# A nanobody against a thiamine-binding protein domain

The starting design is a nanobody (VHH) that sits mainly through its CDR3 loop on a bacterial thiamine-binding protein domain-containing protein.

Target sequence: MIAEISVVPVGEEVDLASHVAKVIKVIHESGLDYKLNAMSTVVEGDSDSVFDLIKKCHNTMLETAQRVYTVIKLDERKDTDKKVKMIEHKVRSAEKELEKILKK

Starting nanobody: QVQLVESGGGLVQTGDSLRLSCAASGRTSYIQAMGWFRQAPGKERELVAAIYFFDGKTYYADFAKGRFTISRDNAKNMLYLRMSSLKPEDTAVYYCAATETHFTELRESSFDYWGQGTQVTVSS

Numbering is sequential along each chain, not an antibody scheme. In CDR3, H102 forms a backbone-to-backbone hydrogen bond with target strand residue Y34, while T101 and F103 lie between that strand and the helix bearing target I87 and E88. In CDR2, F54 and D55 meet target H28 on another helix.

Every effect reported here comes from scoring a predicted interface, so structures and outcomes alike are computed, not measured. Each variant is compared with the parent sequence, the best design so far.

## CDR3 and the target strand

What does T101I/F103Q in CDR3 do?

Result: It brings a predicted gain and becomes the parent sequence. I101 keeps threonine's contacts with target K35 and I87 and also reaches E88. Q103 gives up the ring's packing against target K85 and I87 but hydrogen-bonds to E88. More nonpolar bulk and an amide facing an acid may both help, although binder T104 loses a hydrogen bond to target D33.

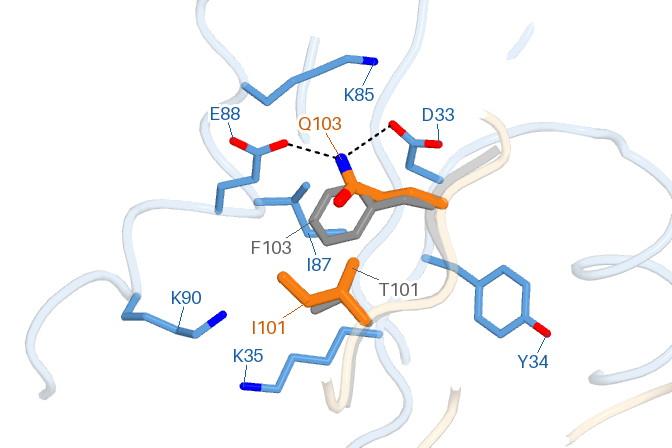
T101I/F103Q near target D33, K35, I87 and E88, with old side chains gray, new ones orange and target residues blue. These views use one predicted model apiece and draw its polar contacts as dashes; the text counts only contacts that most of the models share.

How does Y30F/H102K/T104S fare?

Result: It scores below the parent sequence and is dropped. In the parent, H102 rests against target H28 and Y34, T104 bonds through its backbone to target D33, and Y30 in CDR1 grazes target A38. Flexible lysine may replace a ring poorly, but the variant cannot be placed reliably.

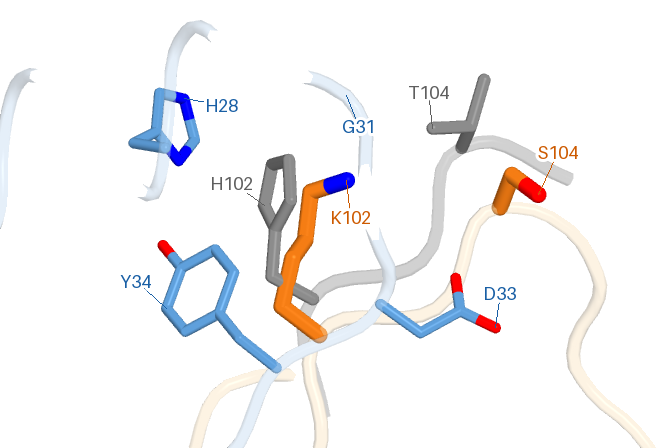
H102K/T104S near target H28, D33 and Y34.

What follows from F54Y/H102Y?

Result: The pair is predicted to stabilize the complex and is carried forward. Both rings still meet target H28, and Y102 retains the packing and backbone bond with target Y34. Larger rings may cover this surface better, but no new contact explains the gain, and T104 loses its backbone bond to target D33.

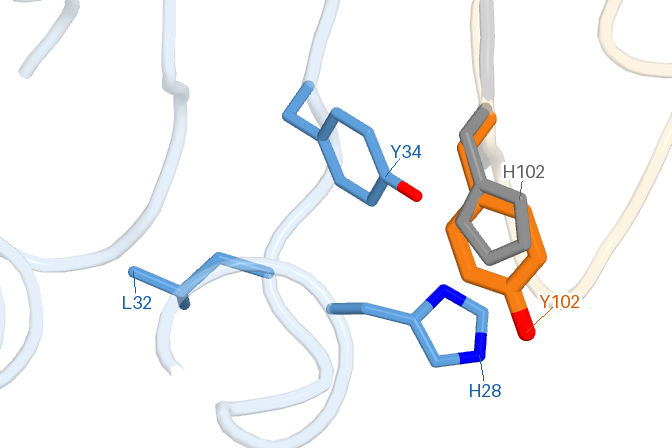
H102Y beside target H28, L32 and Y34.

What happens with E100Q/Y102R?

Result: The predicted loss is large, so the parent sequence stays. Glutamine removes the charge behind binder E100's salt bridge to target K35, and arginine replaces the ring lying on target H28 and Y34. Either could be responsible, and no dependable pose emerges.

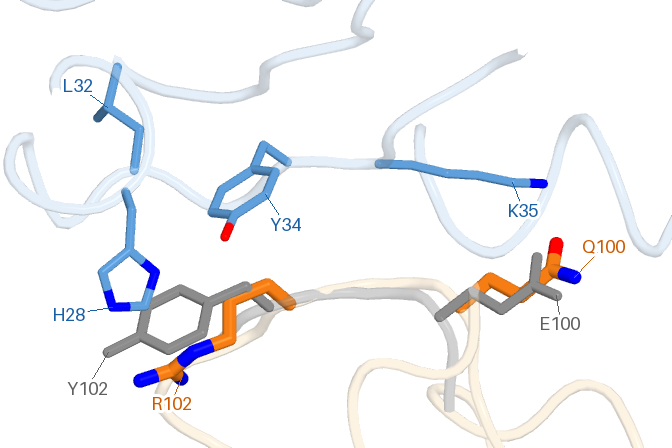
E100Q/Y102R near target H28, Y34 and K35.

How does Y54L/Y102H compare?

Result: It scores below the parent sequence and is set aside. L54 still touches target H28, and H102 keeps the same partners and backbone bond as tyrosine. The contacts do not explain the loss, though smaller side chains may bury less surface.

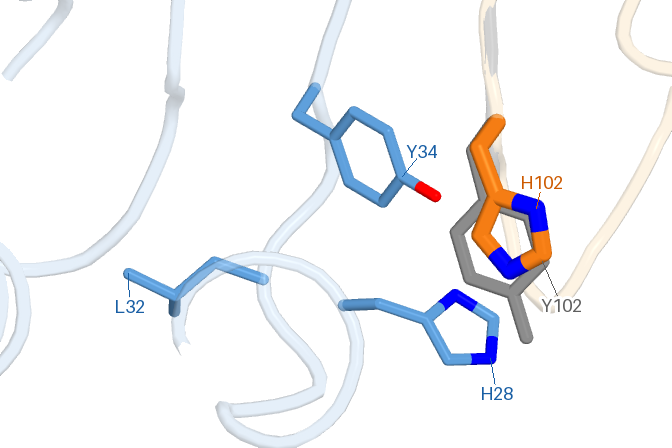
Y102H beside target H28, L32 and Y34.

What is the effect of Y30H/Y102F/R107K/S109T?

Result: It is predicted to destabilize the complex greatly and is discarded. In the parent, R107 forms a salt bridge and S109 a hydrogen bond with target E88, while Y30 skims target L36 to A38. Altering these and removing the Y102 hydroxyl leaves the pose uncertain. Conservative mutations may add up, but none is isolated here.

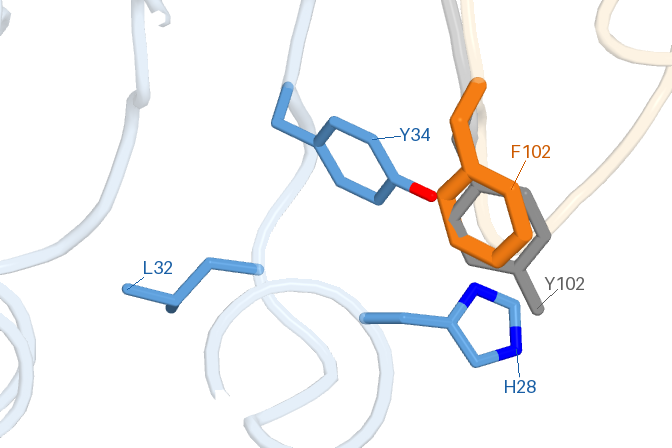
Y102F with target H28, L32 and Y34.

Where does Y30F/E100H/I101L/S109D land?

Result: Far below the parent sequence, which is retained. E100H removes the acid paired with target K35, I101L reshapes the side chain against target I87, and S109D puts an acid where serine bonded to target E88. Poor charge matching is plausible, though there is no trustworthy pose to check.

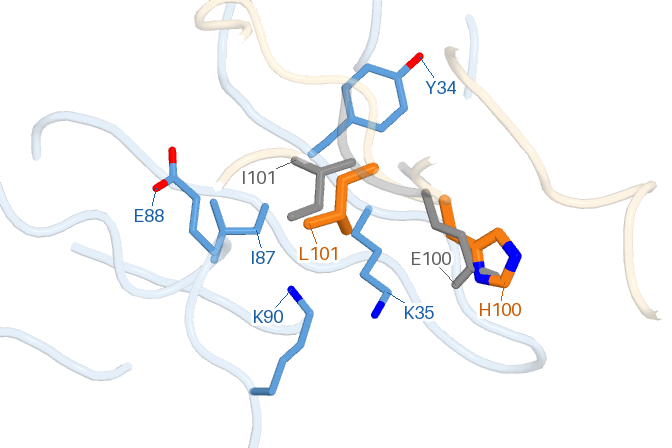
E100H/I101L laid onto the parent's pose, near target K35, I87 and E88.

## The H28 helix and the neighbouring strand

What does Y54W/E105K/S109A/F111L do?

Result: It scores above the parent sequence and replaces it. W54 spreads across target I24, K25 and H28 and hydrogen-bonds to H28. A109 gives up serine's bond to target E88, and positions 105 and 111 make no lasting contact before or after. Binder T104 now meets target G31, and R107 packs against target K85 despite their like charges. The broad indole ring is the likeliest contributor, although it is not tested alone.

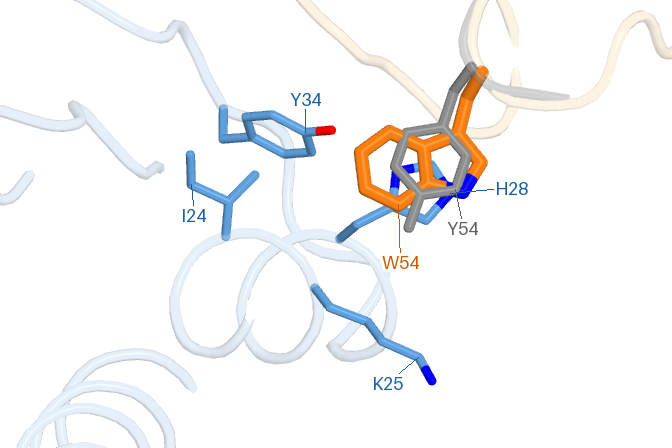
Y54W beside target I24, K25 and H28.

What comes of Y30E/W54F/R107N/L111T?

Result: A large predicted loss rules it out. Phenylalanine lacks tryptophan's reach and hydrogen-bond donor, asparagine cannot reproduce R107's salt bridge to target E88, and Y30E puts a charge where a ring met target L36. With the pose unresolved, any of these could matter.

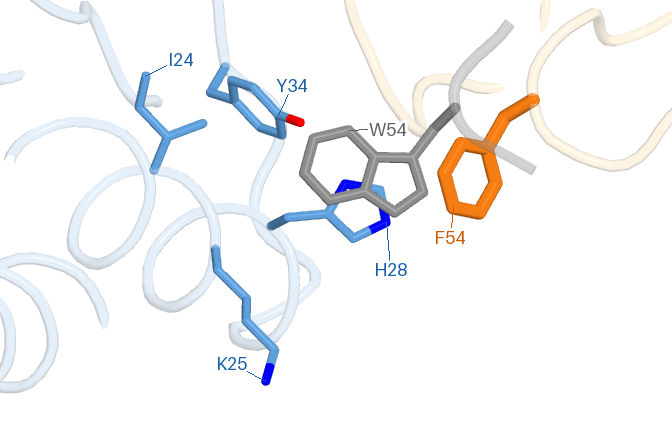
W54F beside target I24, K25 and H28.

How does Y30F/Y102M/Q103Y/S110P score?

Result: It falls far below the parent sequence and is not kept. Methionine removes the ring against target H28 and Y34, and tyrosine replaces the Q103 amide, which by now bonds to both target D33 and E88. Proline may also distort CDR3, but the model gives no reliable placement.

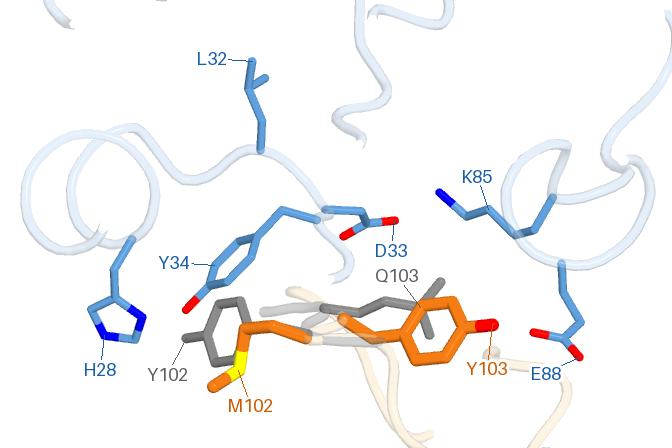
Y102M/Q103Y near target H28, D33, Y34 and E88.

What about W54G/E100D/Q103P/T104A?

Result: This variant is predicted to destabilize the complex severely and is dropped. Glycine deletes the side chain covering the target helix, aspartate shortens the reach toward target K35, and proline removes the Q103 amide. Several anchors probably suffer together, though the pose is uncertain.

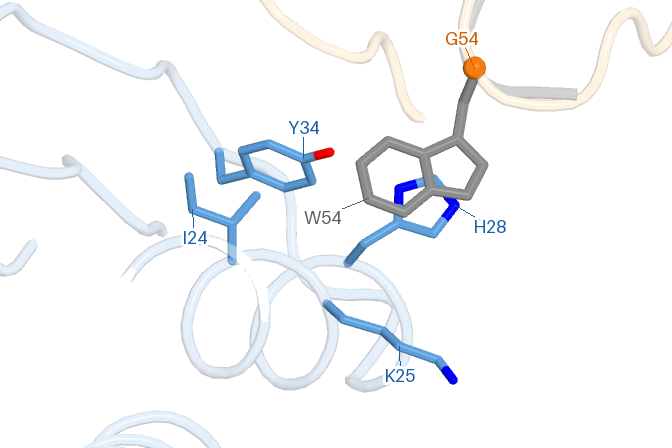
W54G laid onto the parent's pose, near target I24, K25 and H28.

## CDR3 and the charged surface around target E88

What changes with G56D/D112G?

Result: The score is about level, and the parent sequence stands. Position 56 in CDR2 has no steady contact either way. G112 loses aspartate's salt bridge to target K90, while E100 adds packing against target K35, suggesting that the lost bridge is dispensable or compensated.

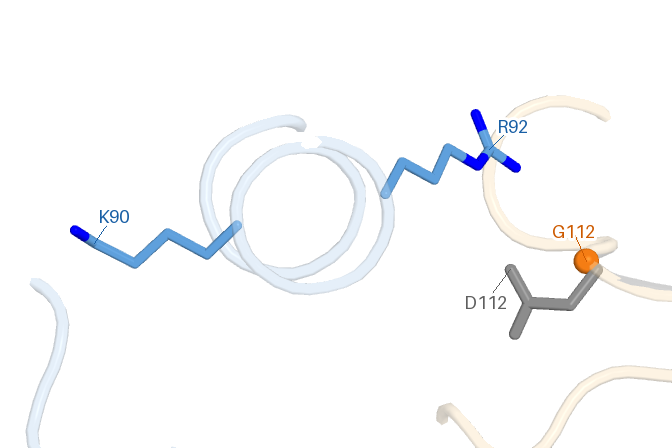
D112G near target K90 and R92.

How does Y30L/S110K/L111I perform?

Result: It shows a large predicted loss and is rejected. K110 gains salt bridges to target D33 and E44, and R107 gains one to D33, but Q103 loses its hydrogen bonds to target D33 and E88. L30 only brushes target L36, as I111 does R92. The new charge pairs seem to displace more useful contacts.

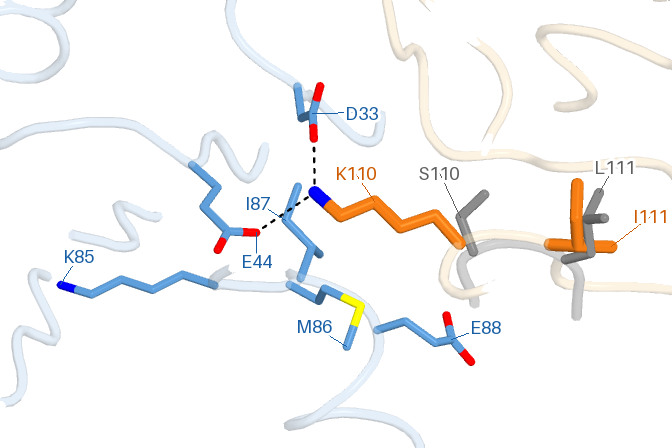
S110K/L111I near target D33, E44 and E88.

What does G56D/T104A/D112G give?

Result: It roughly ties with the parent sequence, which remains. A104 trades packing on target G31 for a faint touch of D33, and the bridge to target K90 again disappears. New packing of binder Q32 on target Y34 and E100 on target K35 may compensate, though binder R27 approaches the like-charged K35.

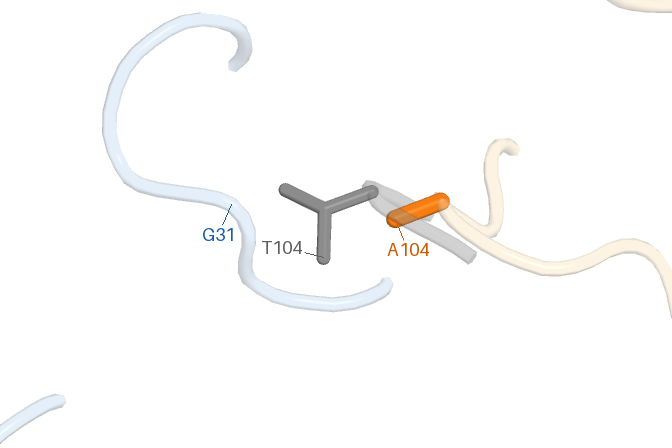
T104A beside target G31.

And what does T104A/L111F/D112G give?

Result: A predicted gain makes this the parent sequence. Binder Q32 again meets target Y34, A104 grazes target D33, and F111 and G112 only skim target R92. Relative to the previous variant, restoring F111, keeping G56 or both makes the difference, but these light contacts do not show why.

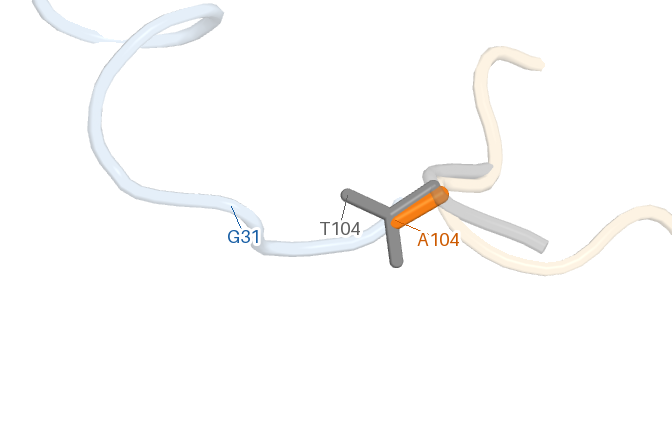
T104A with target G31.

What is the outcome of E100R/Q103E?

Result: It scores far below the parent sequence and is discarded. Arginine puts a positive charge where E100 paired with target K35, and glutamate puts a negative one between target D33 and E88. Repulsion is a reasonable inference at both sites, although no dependable pose confirms it.

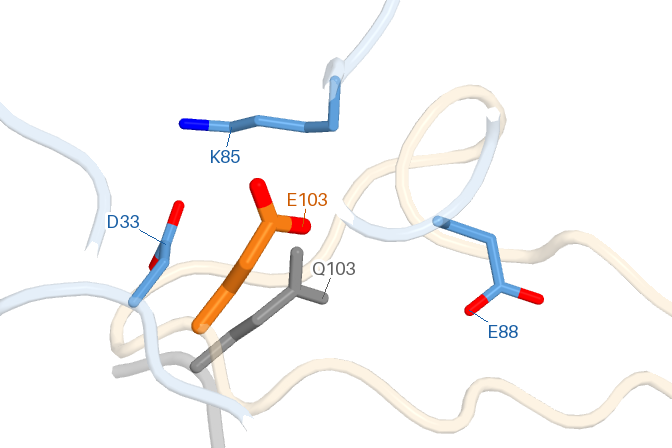
Q103E near target D33, K85 and E88.

## The whole interface

The best design overall carries F54W/T101I/H102Y/F103Q/T104A/E105K/S109A/D112G. It scores far above the start, and its interface is confidently predicted.

Final nanobody: QVQLVESGGGLVQTGDSLRLSCAASGRTSYIQAMGWFRQAPGKERELVAAIYFWDGKTYYADFAKGRFTISRDNAKNMLYLRMSSLKPEDTAVYYCAATEIYQAKLREASFGYWGQGTQVTVSS

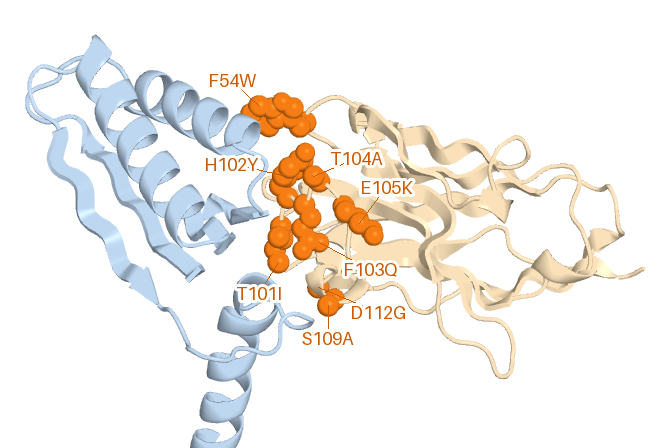
The final complex, with the target pale blue, the binder pale orange and side chains that differ from the start as orange spheres.

The predictions favor large aromatics around target H28: tryptophan at binder position 54, reaching target I24 and K25, and tyrosine at 102, with its backbone bonded to target Y34. Nearby they favor glutamate at 100 for target K35, isoleucine at 101 against target I87, and a neutral glutamine at 103 linking target D33 and E88. Binder R107 adds a salt bridge to target E88, and Y30 covers target L36. Because mutations come in groups, each preference is an inference.

Binder positions 104, 109 and 112 accept small side chains. The combinations to avoid, by these predictions, shrink the aromatic anchors, put like charges against target K35 or E88, or add salt bridges at the expense of Q103's hydrogen bonds.